# Design review: a nanobody against DinB

The target is the bacterial damage-inducible protein DinB.

Target sequence, numbered sequentially: MSDPAIPLEEFDQEMDSTRRLLERVPSEKGPWKPHEKSFPLGHLAQLVSWMPGWIASTLRETELDFEKTDVEYSFEPTETLLEIMEKGARESRRALQEVTGQELDVEWTLRSGDFVMYSAPRRVAARGHLNHLIHHRGQLTVYLRLLDVPLPPIYGPTADER

Starting nanobody, also numbered straight along the chain: EVQLVESGGGLVQPGGSLRLSCAASGRWDEFNAFGWFRQAPGKGRELVASISMDRDTTYYPDSVEGRFTISRDNAKRMVYLQMNSLRAEDTAVYYCAALRIDFGSSVEKYWGQGTQVTVSS

This is the structural model for those sequences.
């Protein structure tokens, strides 16, 4: 039997940690940046809110084509970001429950029209999306610290919470 | 300003080899991927190779898999296409292309002027 792309217990734990951090985002400070070359807080938080749903898309579609998407960054209230995150997490949890080993071996492609940028089996791409989320979630903790927002525990206690 | 300049095209017999080069200037560190496209007379443009800039992940369509190899040299800011076992069907104008993604939502593409490859017996 093929190994699952992401065990459900792991997925649930990572979504819970993501939720705890997103709810702390001070969305009124969305335009703030730690550096002129850095992503604004609100855009980083929005990206974090979208990424749980990318797992479902990867398990149910064979590609993402940037020419067929019209999603743009915007500054949204924290409640809206949480709603987006929760919806994506529910969809991805269901997709992870339903996907077969054979379906995980299907190639998934990231493209912009005829320009293919990345192609890999779904199991690799889906794991990549979770890793990508964890990376940006880590960036978000630094943003929040710089803004003096208390941090929840993620993989253990913080200076603010045990 | 971004400029992509191809070189290395020419006339070659079936079974032969050519190496195309693409000199890139401007914004090299901002590109997410480079690709080689070709366009034969009366046909649409098609991708024949791409390489990601972060991990050198390559992609080839079935028509050239095993015969074409994309590579890059960061120090020289060059992208290459090694074409082996060439066939008449590979005759086309070959274009170097670069792609930049702004945090995963908007995409900018840049194109060279093209170099002719002719495979003829």
């Amino acid at each position: 039997m093929s190994d699952p792309a992401i065990p459900l217990e792991e997925f649930d734990q990572e979504m819970d940690s993501t939720r705890r951090l997103l709810e702390r985002v001070p969305s009124e400070k969305g335009p703030w940046k730690p550096h002129e070359k850095s992503f604004p807080l609100g855009h980083l938080a929005q990206l974090v809110s979208w990424m749980p749903g990318w797992i479902a898309s990867t398990l149910r579609e064979t590609e993402l084509d940037f020419e067929k998407t019209d999603v743009e960054y915007s500054f949204e209230p924290t409640e809206t970001l949480l709603e987006i995150m929760e919806k994506g997490a529910r969809e991805s949890r269901r997709a992870l429950q339903e996907v077969t080993g054979q379906e995980l071996d299907v190639e998934w492609t990231l493209r912009s029209g005829d320009f293919v940028m990345y192609s890999a089996p779904r199991r690799v791409a889906a794991r990549g999306h979770l890793n990508h989320l964890i990376h940006h979630r880590g960036q978000l903790t630094v943003y929040l610290r710089l803004l003096d927002v208390p941090l929840p525990p993620i993989y253990g206690p913080t200076a603010d919470e045990r | 300003e971004v400029q992509l300049v191809e070189s290395g095209g020419g006339l070659v017999q079936p079974g032969g080899s050519l190496r195309l080069s693409c000199a890139a200037s401007g914004r090299w560190d901002e590109f997410n991927a480079f690709g080689w496209f070709r366009q034969a007379p009366g046909k649409g443009r098609e991708l024949v190779a791409s390489i990601s800039m972060d991990r050198d992940t390559t992609y080839y369509p079935d028509s050239v898999e095993g015969r074409f190899t994309i590579s890059r040299d960061n120090a020289k800011r060059m992208v290459y296409l090694q074409m082996n076992s060439l066939r008449a069907e590979d005759t086309a104008v070959y274009y170097c292309a670069a792609l930049r993604i702004d945090f995963g939502s908007s995409v900018e593409k840049y194109w060279g002027q093209g170099t002719q490859v002719t495979v003829s017996s």

Structures and outcomes alike are computed, not measured: each effect comes from comparing how a structure prediction model rated the interfaces.

## The strand face: CDR1, CDR2 and CDR3

Trial 1 combined p.Gly35Pro in CDR1 with p.Leu99Tyr and p.Phe103Trp in CDR3. In the starting design, the first incumbent, binder Gly35 made only marginal contact with target Phe115. Leu99 packed against target Phe115 and Met117, and Phe103 against target Phe39 and Tyr73. The predicted effect was strongly negative, so the incumbent stayed. The model found no trustworthy placement for the three new side chains, so their contacts cannot explain the loss. Proline's rigidity and the added aromatic bulk may both have been poorly tolerated, but the trial does not separate them.

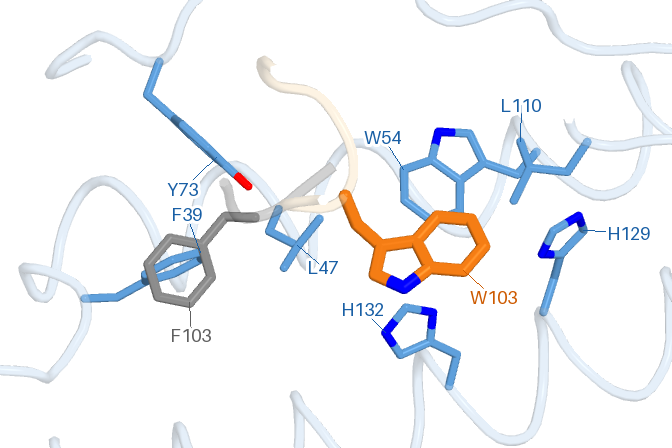
Close-up of p.Phe103Trp, with the old side chain in gray, the new one in orange and target residues including Phe39, Tyr73 and His132 in blue. These views use one predicted model apiece and draw its polar contacts as dashes; some don't hold up in repeat predictions, and the text doesn't count them.

Trial 2 paired p.Ser52Lys in CDR2 with p.Ala97Leu at the base of CDR3. Ser52 had sat near target Met117 and Ala97 near target Phe115, neither with much contact. This variant was predicted to bind much worse than the incumbent, which was kept. Yet Lys52 now packed on Met117 and Leu97 on Phe115, while binder Lys109 lost a hydrogen bond to target Ser112. Extra contact was evidently not enough; the larger side chains may have crowded the interface.

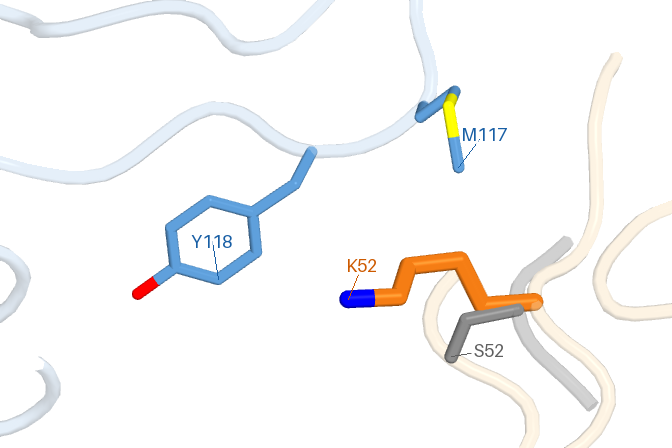
Close-up of p.Ser52Lys beside target Met117 and Tyr118.

Trial 3 brought together p.Ala33Val in CDR1, p.Arg55Leu in CDR2 and p.Leu99Ile in CDR3. Ala33 packed on target Phe115, Arg55 had no lasting contact with the target, and Leu99 covered Phe115 and Met117. The model computed the set to be favorable, and all three mutations were carried forward. Val33 reached Met117 as well as Phe115, Leu55 settled on target Tyr118, and Ile99 kept both of its predecessor's partners. A plausible reason is the added nonpolar contact, though no single mutation can be credited.

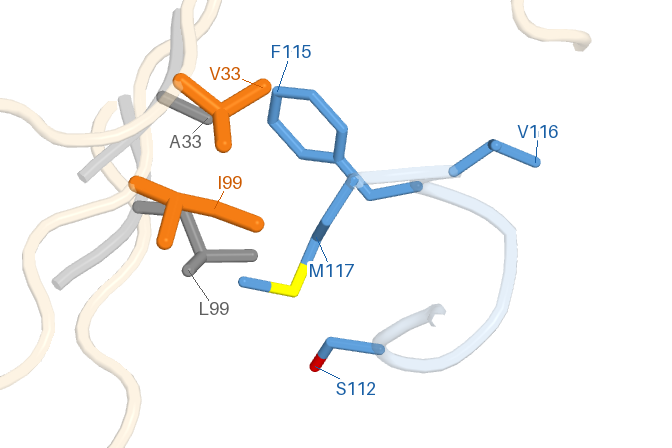
Close-up of p.Leu99Ile and p.Ala33Val near target Ser112, Phe115, Val116 and Met117.

Trial 4 tested p.Thr57Met in CDR2 and p.Ile99Met in CDR3. Thr57 only grazed target Tyr118, whereas Ile99 packed on Phe115 and Met117. The predicted effect was neutral, and the incumbent was retained. Met57 now packed on Tyr118, and Met99 added Ser112 to the two contacts already there. These gains brought no predicted benefit, and the contacts do not show why.

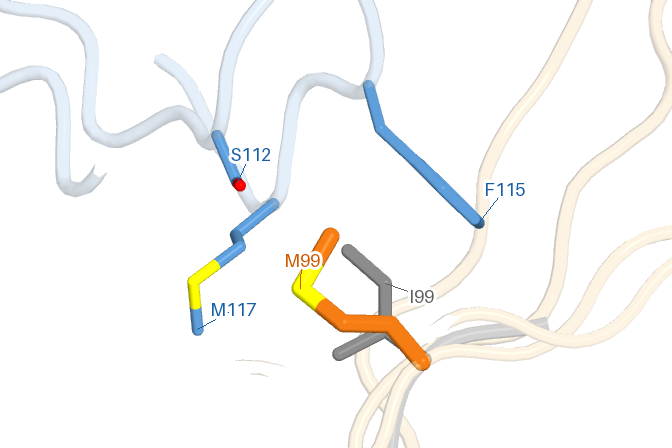
Close-up of p.Ile99Met with target Ser112, Phe115 and Met117.

## The tip of CDR3 and the floor of CDR1 and CDR2

Trial 5 changed two neighbors at the tip of CDR3, p.Gly104Glu and p.Ser105Ile. Gly104 had slight contact with target Phe39 and Tyr73, and Ser105 with Tyr73 alone. By the model, the double mutant was more likely to bind, and both mutations entered the incumbent. Glu104 packed on target Leu47 and His136 and hydrogen-bonded to His132 and His136. Ile105 packed among target Trp50, Val71, Glu72 and Tyr73. An acidic group beside histidines and a nonpolar one beside aromatic rings are both sensible matches, but their shares cannot be divided.

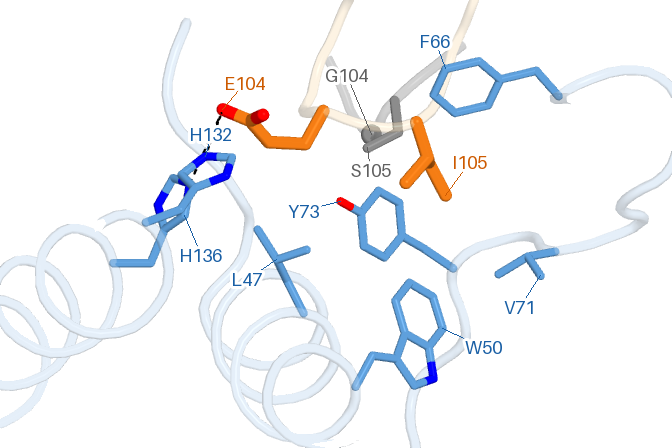
Close-up of p.Gly104Glu and p.Ser105Ile, with the old binder laid onto the new pose and target Leu47, Trp50, Tyr73, His132 and His136 among the residues drawn.

Trial 6 joined p.Ser50Ile in CDR2 to p.Ile99Val and p.Glu104Asn in CDR3. Ser50's side chain hydrogen-bonded to the backbone of target Val116, Ile99 packed on Phe115 and Met117, and Glu104 held the histidine contacts just described. The combination was computed to be highly unfavorable, leaving the incumbent in place. No dependable pose emerged for the new residues. One likely factor is that isoleucine cannot replace serine's side-chain hydrogen bond, but the other two mutations may also have contributed.

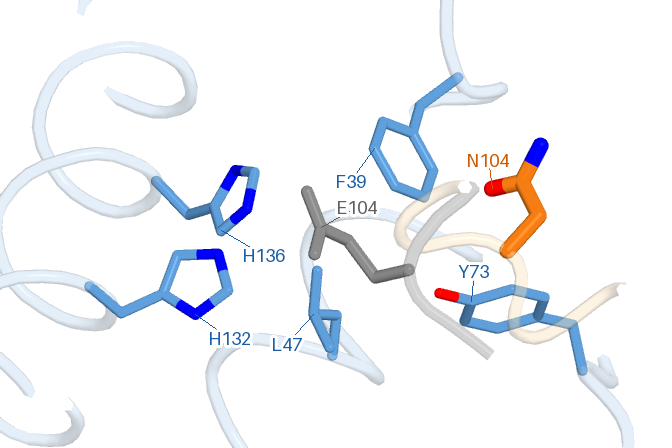
Close-up of p.Glu104Asn, laid onto the earlier design's pose, near target Phe39, Leu47, Tyr73, His132 and His136.

Trial 7 placed p.Phe34Arg and p.Gly35Arg in CDR1 alongside p.Ser50Leu in CDR2. Phe34 and Gly35 each made faint contact with target Phe115, while Ser50 still bonded to the Val116 backbone. This version was predicted to bind far more weakly, and none of it was kept. Again the model gave no reliable positions for the replacements. Two adjacent positive charges next to a nonpolar surface probably fit badly, though the change at Ser50 came with them.

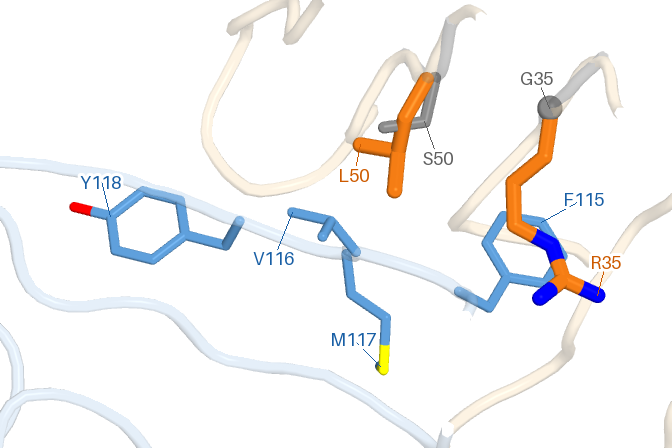
Close-up of p.Ser50Leu and p.Gly35Arg, laid onto the earlier design's pose, near target Phe115, Val116, Met117 and Tyr118.

Trial 8 tried p.Val33Ile in CDR1 with p.Ile105Phe in CDR3. Val33 packed on target Phe115 and Met117; Ile105 filled the site formed by Trp50, Val71, Glu72 and Tyr73. The pair was predicted to bind worse, and the incumbent stood. Ile33 kept its contacts, but Phe105 shifted to target Leu47 and His132. Binder Phe103 also lost its backbone hydrogen bond to Tyr73, and Glu104 lost one to His136. Phenylalanine's greater size may have displaced the tip of the loop.

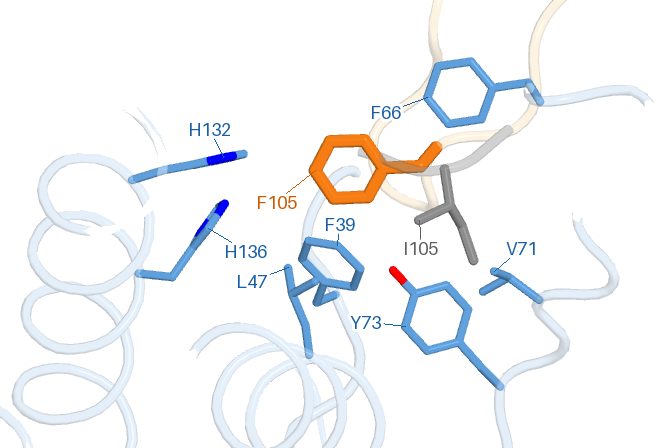
Close-up of p.Ile105Phe with target Leu47, Phe66, Val71, Tyr73, His132 and His136 among the residues drawn.

## CDR2 beside Val116 and Tyr118

Trial 9 combined p.Ser50Asp and p.Tyr59Arg in CDR2 with p.Ala97Leu in CDR3. Ser50 bonded to the backbone of target Val116, Tyr59 packed on the same residue, and Ala97 packed on Phe115. The predicted effect was severely negative, so the incumbent was unchanged. Asp50 packed on Phe115 without the old hydrogen bond, Arg59 bonded to the Val116 backbone, and Leu97 had no stable contact. Binder Leu47 also lost its packing on Phe115 and Val116. Putting charge at this largely nonpolar surface is a possible cause.

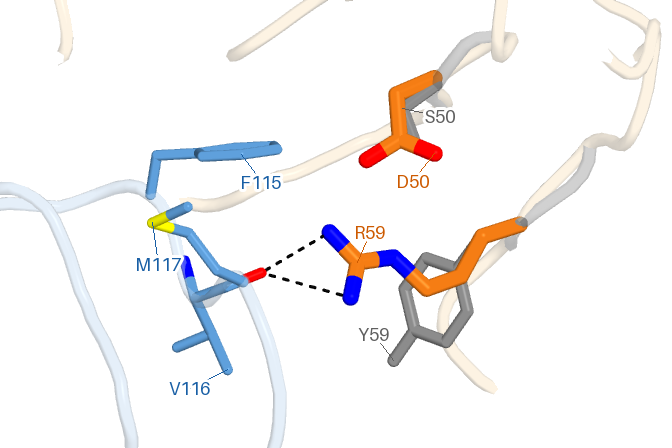
Close-up of p.Tyr59Arg and p.Ser50Asp, with the old binder laid onto the new pose and target Phe115, Val116 and Met117 drawn.

Trial 10 held two CDR2 mutations, p.Leu55Arg and p.Tyr59Thr. Leu55 packed on target Tyr118 and Tyr59 on Val116. By the model, the variant was much less likely to bind, and it was set aside. Neither new residue kept a steady contact, and binder Arg45 lost its salt bridge with target Asp114. The likely reason is the loss of nonpolar packing at both positions, since arginine is charged and threonine small.

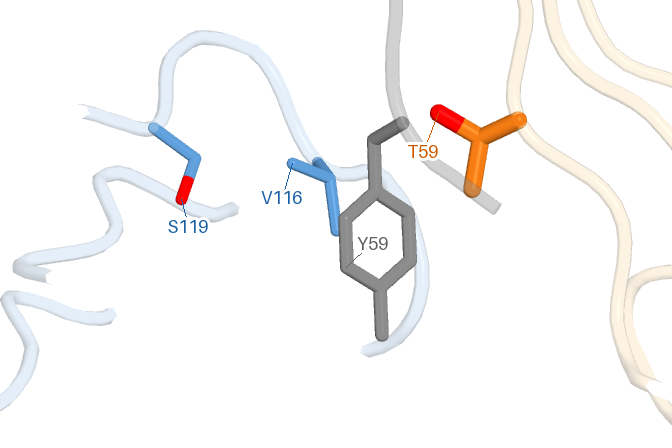
Close-up of p.Tyr59Thr beside target Val116 and Ser119.

Trial 11 comprised p.Tyr59Trp in CDR2 and p.Ile105Trp and p.Lys109Leu in CDR3. Tyr59 packed on Val116, and Ile105 still occupied the site around Trp50 and Tyr73. Lys109 formed a salt bridge with target Glu67, along with hydrogen bonds to Ser112. The set was computed to be unfavorable, and the incumbent remained. Trp59 stayed on Val116, but Trp105 packed only on His132, and Leu109 moved to Phe115. Losing the positive charge opposite Glu67 probably hurt, although the change at 105 may have done so too.

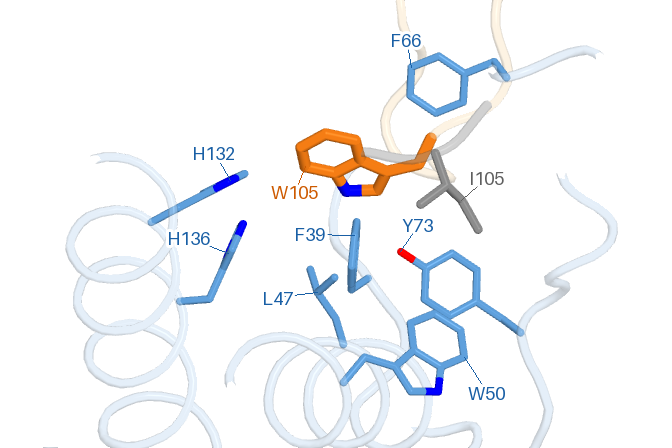
Close-up of p.Ile105Trp near target Phe39, Leu47, Trp50, Phe66, Tyr73, His132 and His136.

Trial 12 concentrated on CDR2 with p.Ser50Trp, p.Ser52Ile and p.Leu55Ile. Ser50 made its hydrogen bond to the Val116 backbone, Ser52 lay close to Met117 with little contact, and Leu55 packed on Tyr118. The trio was predicted to bind much more weakly than the incumbent, which was kept. No credible placement was available for the new side chains. Tryptophan at 50 is far larger than serine and probably could not be accommodated, but the three effects remain entangled.

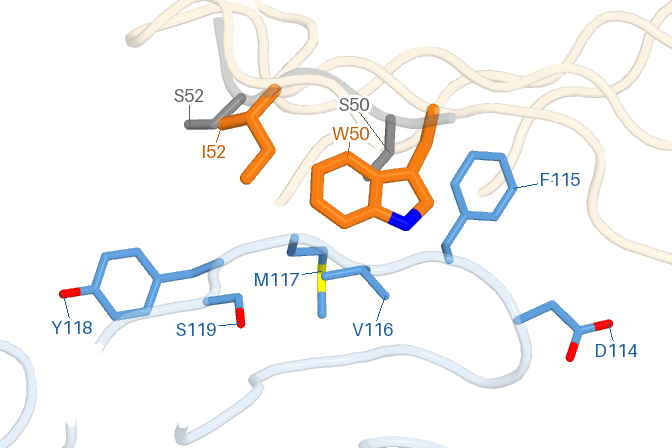
Close-up of p.Ser50Trp and p.Ser52Ile near target Asp114, Phe115, Val116, Met117, Tyr118 and Ser119.

## The CDR3 loop and the edge of CDR2

Trial 13 altered adjacent CDR3 residues, p.Asp102Ile and p.Phe103Gly. Asp102 had no steady target contact. Phe103 packed on target Ser38 and Phe39, and its backbone hydrogen-bonded to Tyr73. The model predicted better binding, and both mutations were carried forward. Ile102 still touched nothing consistently, while Gly103 kept the backbone bond without the side-chain packing. Binder Val107 gained Met117, but Glu104 lost its hydrogen bond to His136. These mixed contacts do not clearly account for the improvement.

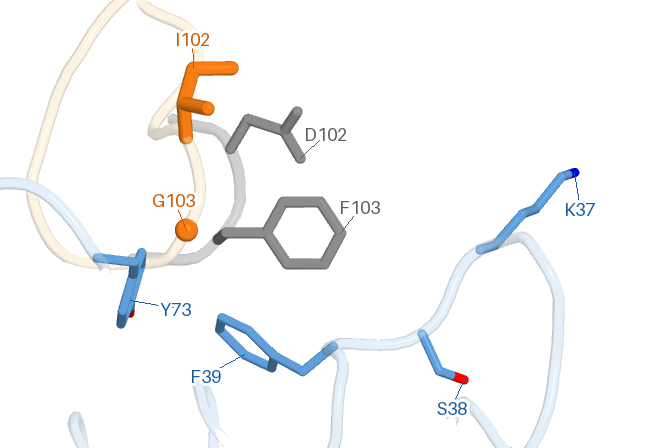
Close-up of p.Phe103Gly and p.Asp102Ile near target Lys37, Ser38, Phe39 and Tyr73.

Trial 14 paired p.Tyr59Asn in CDR2 with p.Glu104Lys in CDR3. Tyr59 packed on target Val116, and Glu104 on Leu47 and His136. The result was a predicted loss of binding, so the incumbent held. Asn59 still packed on Val116; Lys104 kept Leu47 but lost His136. Reversing the charge near the histidines is a reasonable suspect, though the mutation at 59 was not tested apart from it.

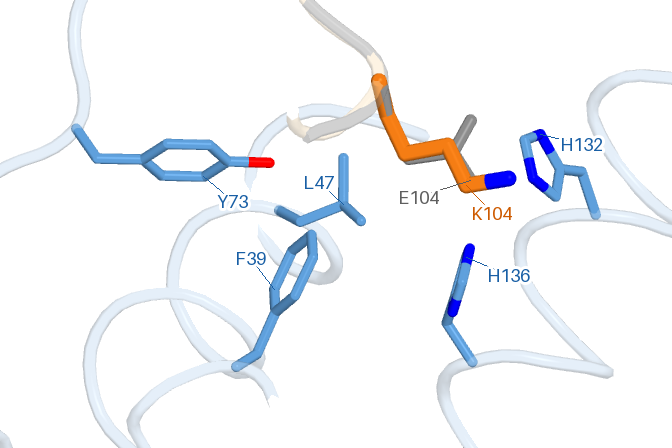
Close-up of p.Glu104Lys near target Phe39, Leu47, Tyr73, His132 and His136.

Trial 15 introduced p.Leu55His in CDR2 and p.Ile99Gln in CDR3. Leu55 packed on target Tyr118, and Ile99 on Phe115 and Met117. The predicted effect was again strongly negative, and neither mutation was adopted. His55 had no stable contact; Gln99 gained a hydrogen bond to Ser112 and kept Phe115 but lost Met117. The Arg45 salt bridge to target Asp114 also disappeared. More polar side chains probably suited these nonpolar contacts poorly.

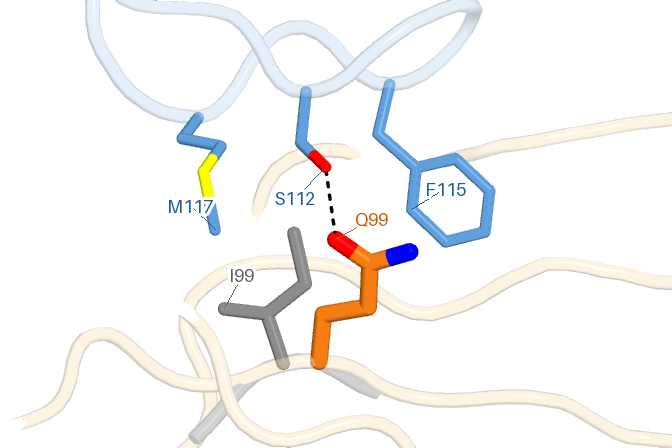
Close-up of p.Ile99Gln with target Ser112, Phe115 and Met117.

## The overall best design

The incumbent after trial 13 was the overall best, and was predicted to bind far better than the starting design. It carries p.Ala33Val, p.Arg55Leu, p.Leu99Ile, p.Asp102Ile, p.Phe103Gly, p.Gly104Glu and p.Ser105Ile.

Best design: EVQLVESGGGLVQPGGSLRLSCAASGRWDEFNVFGWFRQAPGKGRELVASISMDLDTTYYPDSVEGRFTISRDNAKRMVYLQMNSLRAEDTAVYYCAAIRIIGEISVEKYWGQGTQVTVSS

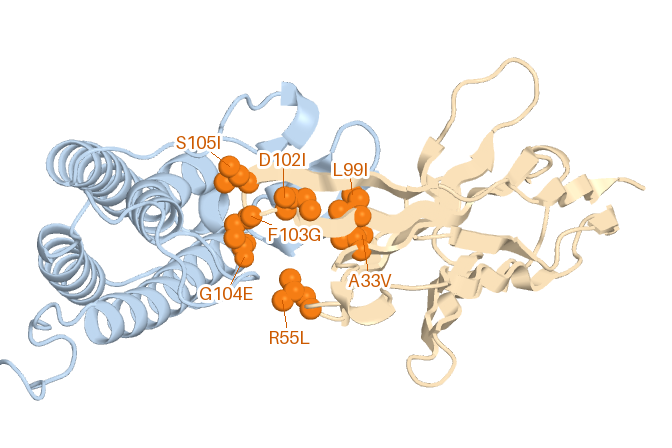
The whole final complex, with the target in pale blue, the binder in pale orange and the side chains that differ from the start as orange spheres.

## What this target wants from a binder

The predictions favor a nonpolar center against target Phe115, Val116, Met117 and Tyr118. Binder Val33, Leu55 and Ile99 suit it. Methionine at 99 was predicted to be neutral alongside Thr57Met, while tyrosine, valine and glutamine there appeared only in losing combinations. Tyr59 is best kept, since none of its four replacements came in a winning set.

Small residues also matter. Ser50, with its side-chain hydrogen bond to the Val116 backbone, should stay: isoleucine, leucine, aspartate and tryptophan all accompanied large predicted losses. Gly35 and Ala97 likewise look intolerant of bulk, though neither was tested alone.

At the tip of CDR3, the predictions favor acidic Glu104 near His132 and His136, and Ile105 among Trp50, Val71, Glu72 and Tyr73. Avoid lysine at 104 and large aromatics at 105, with the caution that these too were tested in company. Gly103 can serve through its backbone bond to Tyr73.

Finally, keep the charged pairs at the edges: binder Lys109 with target Glu67, and binder Arg45 with target Asp114. Arg45 was never mutated, but its salt bridge was lost in three losing trials. New contacts alone are a poor guide, as Lys52 and Leu97 showed.